The target was a bacterial transcriptional regulator with this sequence: MPVRNNLIGLLEKKGKSLYWLAQETGISYPTLHKISKNETDSIKFSILELICKVLECRLEEFLEIKE

The starting binder was an antibody Fv: VH: QVQLVQSGAEVKKPGSSVKVSCKASGYTYDYQAIHWVRQAPGQGLEWMGVIIIEFGDTDYNQRFKGRVTITADESTSTAYMELSSLRSEDTAVYYCARGDFGLSAPDYWGQGTLVTVSS VL: DIVMTQTPLSLSVTPGQPASISCRSSRSLLNSLGNELLHWYLQKPGQSPQLLIYKASNRFIGVPDRFSGSGSGTDFTLKISRVEAEDVGVYYCSQTVDDPPTFGQGTKLEIK

The two are predicted to dock like this:
């Protein structure tokens, strides 16, 4: 089962850009860009924690399993 | 040394569009943010949007309600800002500026491009 | 949008005297990394803006040490310890903590 993220959906809901998130988290823009495109097969727990903390979302709002 | 060189002044009629270019030179980074900021005569500064040249990702000030389109040509390190449905209040100097992720701010600015909208 | 309010809107200063410009924001400019995302620019007559101070207190490269920035939260100050003729222009504060980035209305500095 593929795991997908909803980074773009969460950013849109908050009215924020990927550029803003890079500045807010200090995560490199290329890393966030790949995550936003679901082009990674893993995410470090530290990155996952920081994104969810900054976006004030639950883990299940960020990640889901797709059929 | 970083330089941003913009296209020349333009005179436009209401209802038309304008496209201003901004060529970054002097050093090529792996990725660059180019901001667009305008200044009406005798007025302050108004942010319009940003593009990450290498990715094409953009973000816009909602105030322009889709009238602004920012694009880039990575091969020439050039960003473009197009403003459509021009009105007289769009008369301004339009600046591009390089965003630096470490500074979290635009650091180097182009020379500005005067766009005059008159009938 | 975060509103940036500068005071005074104009200053007339005798060369060699200090100057101080205040910037107040409608919301805190502190980001998740602990940085105050407040910046100061000078626009000299007929020129593009130039970065003076970033993240409240850091001088940009080439900026003389007579320029200093301070403040936190919603209240920030730019100080010039001894004003010189080349300091003439309009000073803007700016925030990049939230979209859209916004600027203060400007403070015009003139030499008396």
């Amino acid at each position: 089962m593929p795991v997908r993220n909803n980074l773009i959906g969460l950013l849109e809901k908050k009215g924020k850009s990927l550029y803003w998130l890079a500045q807010e988290t200090g995560i490199s823009y290329p890393t966030l860009h790949k995550i936003s495109k679901n082009e990674t097969d893993s995410i470090k727990f530290s990155i996952l924690e920081l994104i969810c903390k900054v976006l004030e979302c639950r883990l299940e709002e960020f990640l889901e399993i797709k059929e | 040394q970083v330089q941003l060189v913009q296209s020349g002044a333009e005179v436009k009629k209401p209802g038309s569009s304008v496209k201003v270019s901004c060529k970054a030179s002097g050093y090529t980074y792996d990725y660059q943010a180019i901001h667009w900021v305008r200044q009406a005569p005798g007025q302050g500064l108004e942010w319009m949007g940003v593009i990450i040249i290498e990715f094409g990702d953009t973000d816009y000030n909602q105030r322009f309600k889709g009238r602004v389109t920012i694009t880039a040509d990575e091969s020439t390190s050039t960003a473009y800002m197009e403003l459509s449905s021009l009105r007289s209040e769009d008369t301004a100097v339009y600046y591009c500026a390089r965003g630096d992720f470490g500074l979290s701010a635009p650091d180097y600015w182009g020379q500005g491009t005067l766009v005059t909208v008159s009938s | 949008d975060i509103v940036m309010t500068q005071t005074p809107l104009s200053l007339s200063v005798t060369p060699g005297q200090p100057a101080s410009i205040s910037c107040r924001s409608s919301r805190s400019l502190l980001n998740s990394l602990g940085n105050e995302l407040l910046h100061w620019y000078l626009q000299k007559p007929g020129q593009s803006p130039q970065l003076l101070i970033y993240k409240a207190s850091n001088r940009f490269i080439g900026v003389p040490d007579r320029f200093s920035g301070s403040g936190s939260g919603t209240d920030f100050t730019l100080k010039i310890s001894r004003v010189e003729a080349e300091d003439v222009g309009v000073y803007y504060c700016s925030q990049t903590v939230d979209d859209p980035p916004t600027f203060g209305q400007g403070t015009k500095l003139e030499i008396k």

The site was largely helical. The heavy chain gathered around target Y19, Y29, P30 and H33, the light chain met W20, E24, T25 and the loop residue K16, and both hydrogen-bonded to S17.

Antibody residues here are labelled heavy or light and numbered sequentially along each chain; unlabelled residues are the target's. Each mutant was made from the baseline, the best design so far. All structures and effects on binding were computed, not measured.

The first mutant combined heavy Y31W, heavy F55Q and light S32K, and its predicted affinity came out far behind the start. Originally, heavy Y31 in CDR-H1 and heavy F55 in CDR-H2 lay against Y29 and P30, while light S32 in CDR-L1 hydrogen-bonded to E24. The mutant could not be placed reliably on the target, so its contacts offered no explanation. It was dropped.

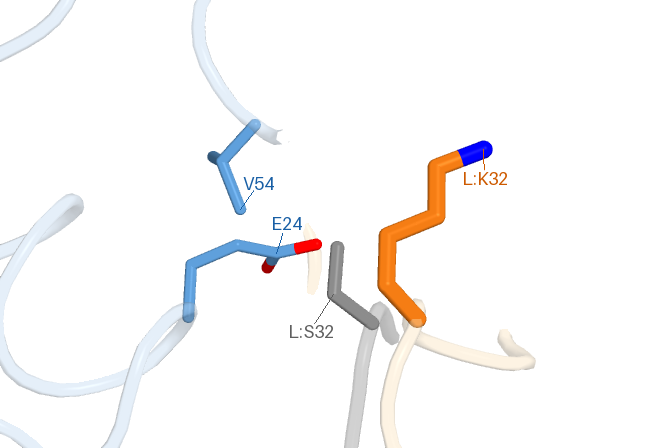
Light S32K overlaid on the earlier pose near E24 and V54, with the old side chain gray, the new one orange and target residues blue. Here and below, any dashes link polar atoms that lie close in one sampled model; the text counts only contacts that most of the models share.

Once heavy F55Y, light L29V and light S32A were introduced, the antibody was predicted to bind more tightly. The tyrosine kept an aromatic ring against Y29 and H33, though it left P30. In CDR-L1, light A32 gave up the serine's side-chain bond to E24 and made a backbone-to-backbone one, while light N31 gained contacts with Q23 and E24. Light position 29 had no stable contact either way. The loop may have settled more snugly, but no single mutation could take the credit. This became the baseline.

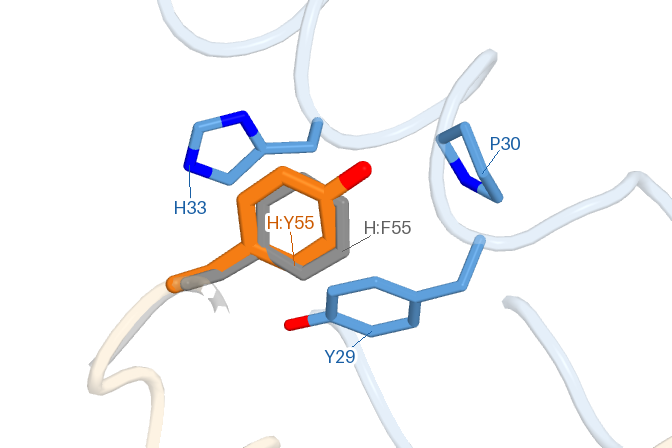
Heavy F55Y beside target Y29, P30 and H33.

Heavy S104M, light N31S and light D99S together left predicted binding about as it was. The methionine, in CDR-H3, rested against Q23, which serine had only grazed. Meanwhile light S31 lost the bond to the Q23 backbone, and light S99 in CDR-L3 largely let go of W20. Gains and losses may have cancelled, and the baseline stayed.

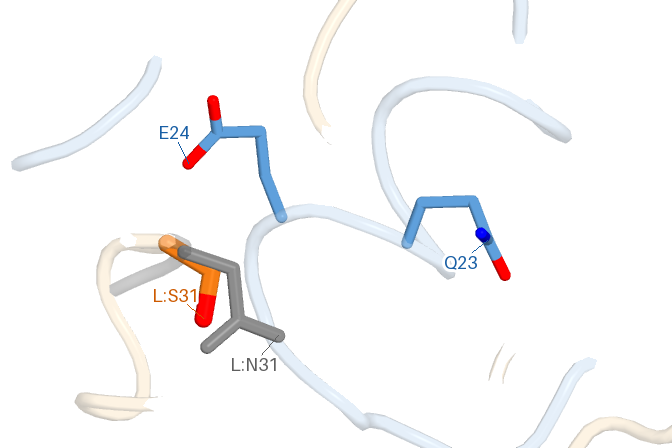
Light N31S with target Q23 and E24.

With light L33I in place, predicted binding rose. The leucine in CDR-L1 had touched T25 and G26; isoleucine kept T25 and reached L50, and neighbouring light A32 now nestled against E24. Isoleucine branches closer to the backbone, a shape that probably suited this hydrophobic spot better. The mutation was carried forward.

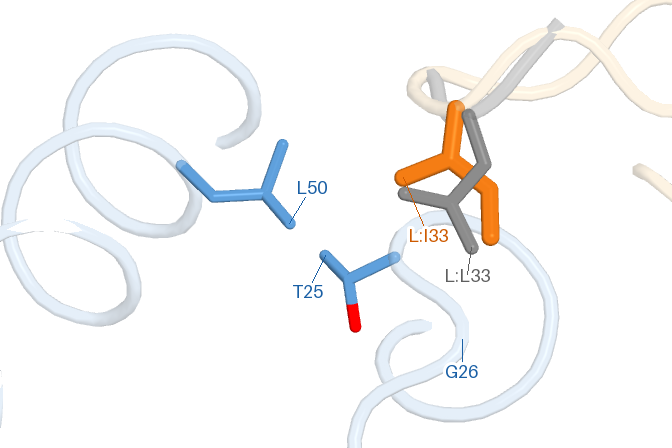
Light L33I among target T25, G26 and L50.

The computed affinity of light E36N came out roughly even with the baseline. Neither side chain at this CDR-L1 position held a lasting contact, so the charge seemed to matter little. Heavy S104 lost a backbone bond to Q23 at no evident cost. The mutation was not kept.

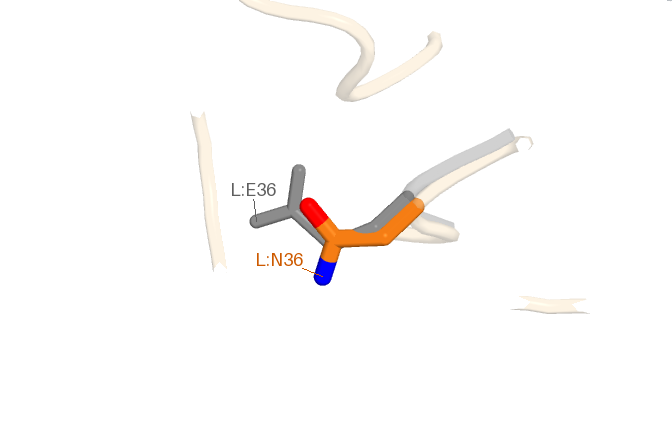
Light E36N, with no target residue near enough to draw.

Given heavy Y31R, light A32N and light I33V, the antibody was expected to bind far more loosely. The arginine did not take over the tyrosine's contacts with Y29 and P30. Light N32 still bonded to E24 and reached V54, but the shorter light V33 no longer touched L50. Losing that hydrophobic contact may have contributed, as might the added positive charge. The baseline stood.

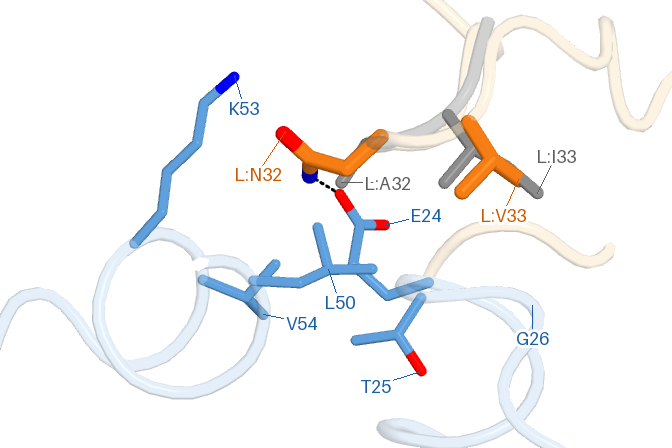
Light A32N and I33V near target E24, T25, L50 and V54.

Heavy Q32L left modelled binding essentially unchanged. Neither glutamine nor leucine at this CDR-H1 position engaged the target consistently, so the extra hydrophobic surface presumably had nothing to cover. It was set aside.

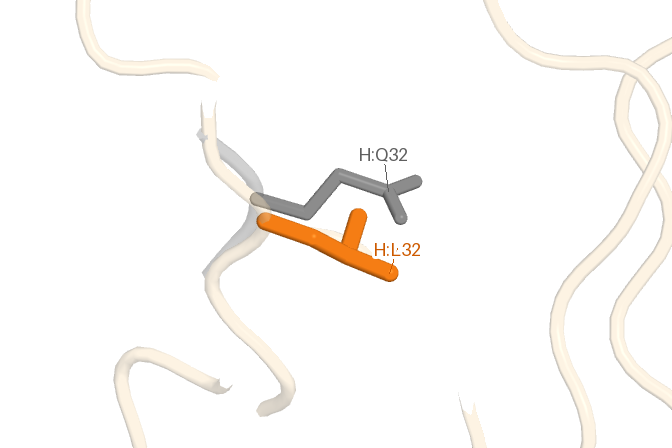
Heavy Q32L, with no target residue close enough to show.

With heavy Y55F, light A32G and light L37F in place, predicted binding fell sharply. Heavy F55 recovered its original contacts, and light F37 in CDR-L1 touched E24 as well as Q23. Light G32, however, lost its hold on E24 and merely brushed K53, while light N31 shifted its bonding from Q23 to E24. Glycine's flexibility may have unsettled the loop, though the missing tyrosine hydroxyl could also have mattered. None was kept.

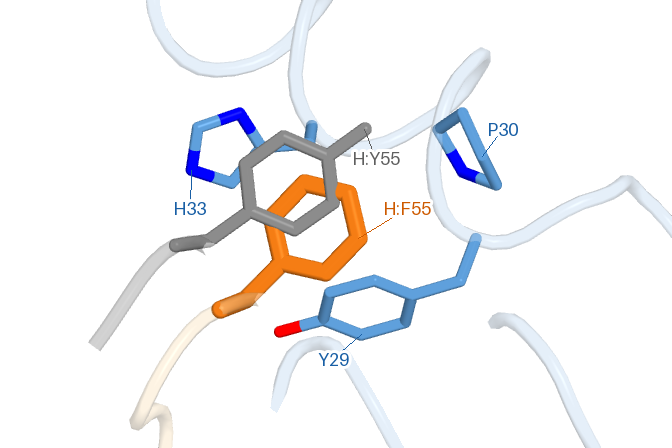
Heavy Y55F next to target Y29, P30 and H33.

The predicted affinity of the mutant with heavy H35N, heavy D57P and light A32T trailed the baseline by a wide margin. Heavy H35 in CDR-H1 had pressed against Y19 and hydrogen-bonded to it, and heavy D57 in CDR-H2 had done the same with Y29. Asparagine hardly reached Y19, and proline lost contact. Light T32 added contacts with L50, K53 and V54, but these apparently could not offset the losses at the target's tyrosines. The mutant was discarded.

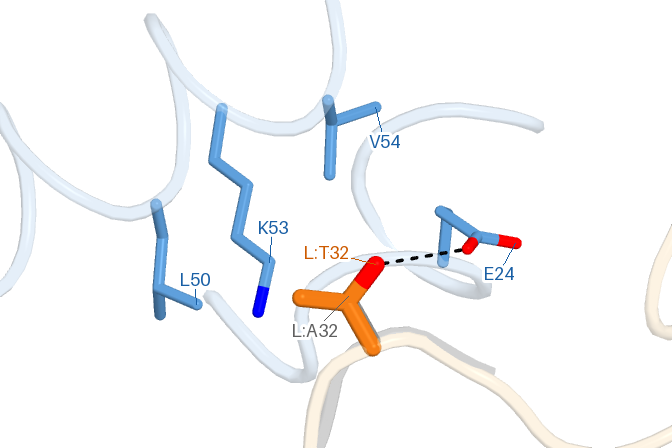
Light A32T with target E24, L50, K53 and V54.

Once heavy I52T, heavy F101Y and light I33D were made, the modelled antibody bound more loosely. Heavy I52 in CDR-H2 and heavy F101 in CDR-H3 had both leaned on Y19, and neither replacement did, although the new tyrosine bonded to the backbone of I27, S28 and Y29. Light D33 lost L50. The new polar bonds probably did not repay the lost hydrophobic packing, and the baseline remained.

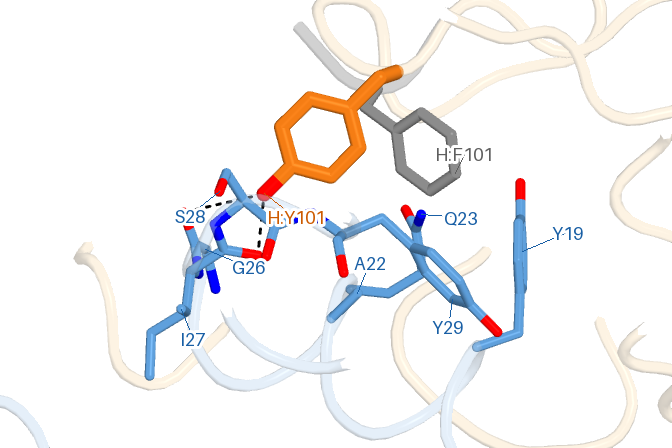
Heavy F101Y among target Y19, A22, I27, S28 and Y29.

Light A32S, N35D and D99G made little difference to predicted binding. The serine preserved the backbone bonds to E24, and light position 35 in CDR-L1 had no stable contact before or after. Light G99 gave up W20, suggesting that the aspartate's contact there was dispensable. These mutations were left behind.

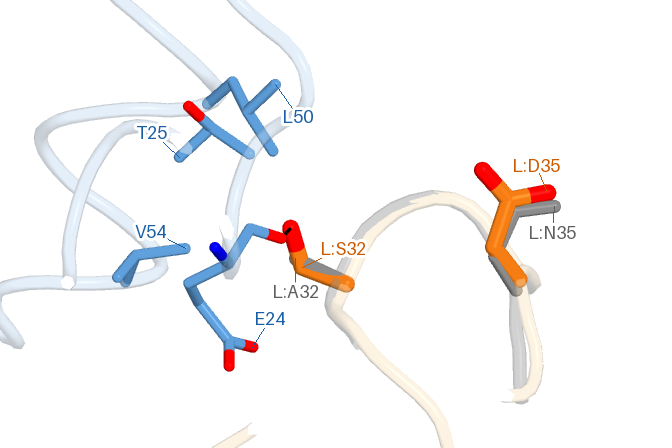
Light A32S and N35D with target E24, T25, L50 and V54.

With heavy Y55R alone, computed binding dropped steeply. Arginine stayed against H33 and even hydrogen-bonded to it, but it abandoned Y29, and heavy D57 stopped packing there too. A flexible, charged chain seemed a poor substitute for a flat ring spanning Y29 and H33. The tyrosine stayed.

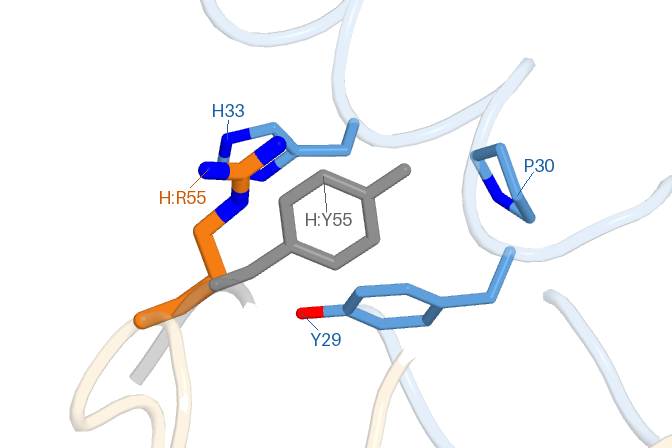
Heavy Y55R near target Y29, P30 and H33.

For heavy D59Y, heavy S104Q and light V97L, expected affinity came out about level with the baseline. Heavy Y59 in CDR-H2 traded a hydrogen bond to S17 for contacts with Y19 and Y29. Heavy Q104 bonded to the backbone of A22 and Q23, and light L97 in CDR-L3 touched E24 instead of bonding to W20. Elsewhere, heavy F101 slipped off Y19 and light D99 off W20. This looked like an even trade and was not retained.

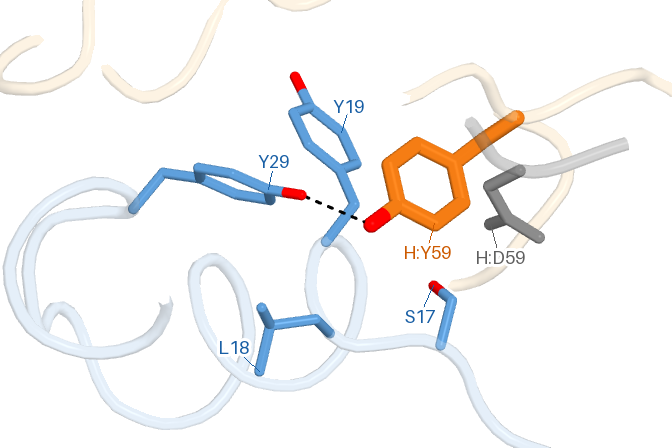
Heavy D59Y with target S17, L18, Y19 and Y29.

Carrying heavy Y31D, light D99T and light P101I, the antibody was predicted to bind more tightly. In CDR-L3, light T99 lay against Y19 where aspartate had touched W20, light I101 just grazed Y19, and light T96 gained hydrogen bonds to Q23. Yet heavy D31 lost contact with Y29 and P30, and heavy H35 lost its hydrogen bond to Y19. A better-fitting CDR-L3 may have outweighed those losses, though the mutations were not tested separately. This became the baseline.

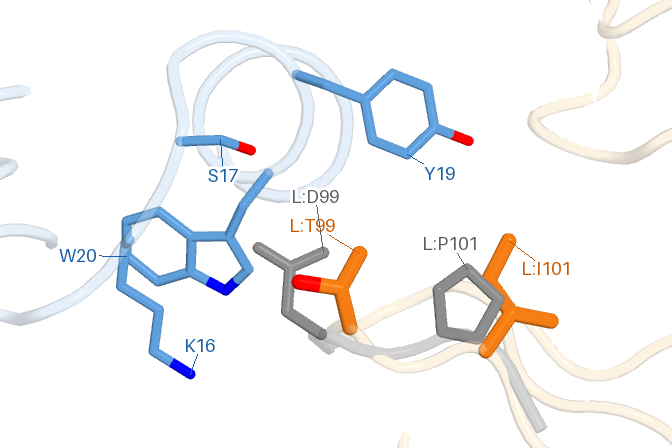
Light D99T and P101I near target K16, S17, Y19 and W20.

Heavy F101L, heavy S104I and light T99I weakened predicted binding. The phenylalanine had sat against Y19, A22 and Y29, and leucine held none of them. Both isoleucines kept their predecessors' contacts, with Q23 and Y19 respectively, which made the missing ring the likeliest cause. The baseline was unchanged.

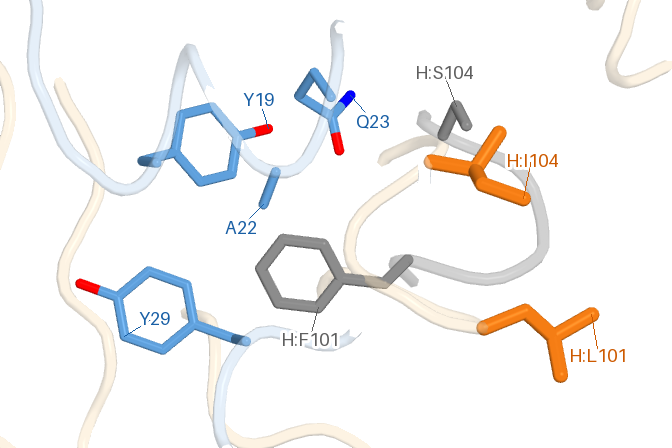
Heavy F101L and S104I with target Y19, A22, Q23 and Y29.

With heavy Y55I, heavy D59T and light N31K in place, modelled binding fell a long way. The mutations replaced the ring against Y29 and H33, along with side chains that bonded to S17 and the Q23 backbone. No trustworthy pose emerged to show which loss mattered, and the mutant was dropped.

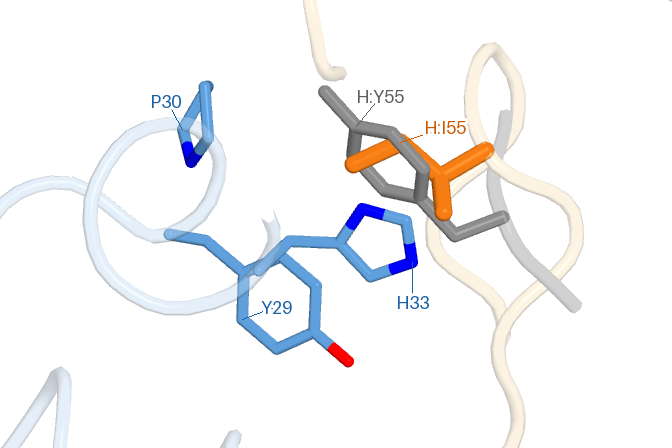
Heavy Y55I alongside target Y29, P30 and H33.

The best design carried heavy Y31D and F55Y with light L29V, S32A, L33I, D99T and P101I. It had a confidently modelled interface and was predicted to bind far better than the start.

Its sequence was: VH: QVQLVQSGAEVKKPGSSVKVSCKASGYTYDDQAIHWVRQAPGQGLEWMGVIIIEYGDTDYNQRFKGRVTITADESTSTAYMELSSLRSEDTAVYYCARGDFGLSAPDYWGQGTLVTVSS VL: DIVMTQTPLSLSVTPGQPASISCRSSRSVLNAIGNELLHWYLQKPGQSPQLLIYKASNRFIGVPDRFSGSGSGTDFTLKISRVEAEDVGVYYCSQTVDTPITFGQGTKLEIK

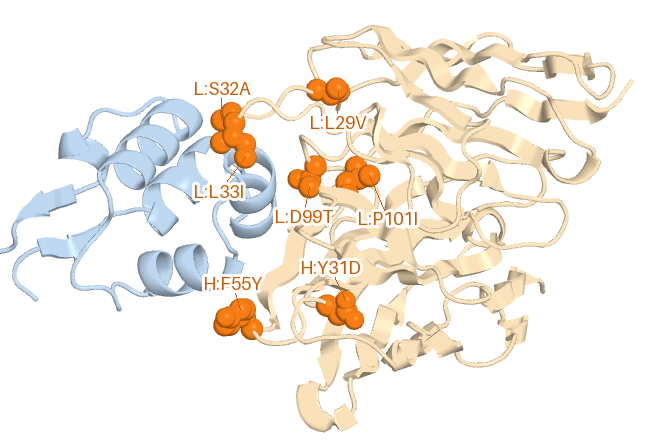
The whole final complex, with the target pale blue, the binder pale orange and side chains that differ from the start as orange spheres.

Overall, the predictions favored a binder that surrounded target Y19 and Y29. That meant aromatic rings at heavy 55 and heavy 101, with tyrosine and phenylalanine respectively in the best designs. Heavy H35, heavy V50 and a neutral threonine at light 99 lay against Y19, while heavy I52 and heavy D57 held Y29. Across the site, the predictions favored a small alanine or serine at light 32, its backbone bonded to E24, and isoleucine at light 33 reaching L50. Polar partners completed the interface: light N31 and light T96 for Q23, heavy D59 for S17, and light D98 for K16 and W20.

The clearest thing to avoid was arginine at heavy 55. Combined mutants also argued, less directly, against other non-aromatic residues there, leucine at heavy 101, glycine or lysine at light 32, valine or aspartate at light 33, and replacing heavy H35 and D57 together. Extra contacts alone did not reliably raise predicted affinity, particularly when packing against Y19 or Y29 was lost along the way.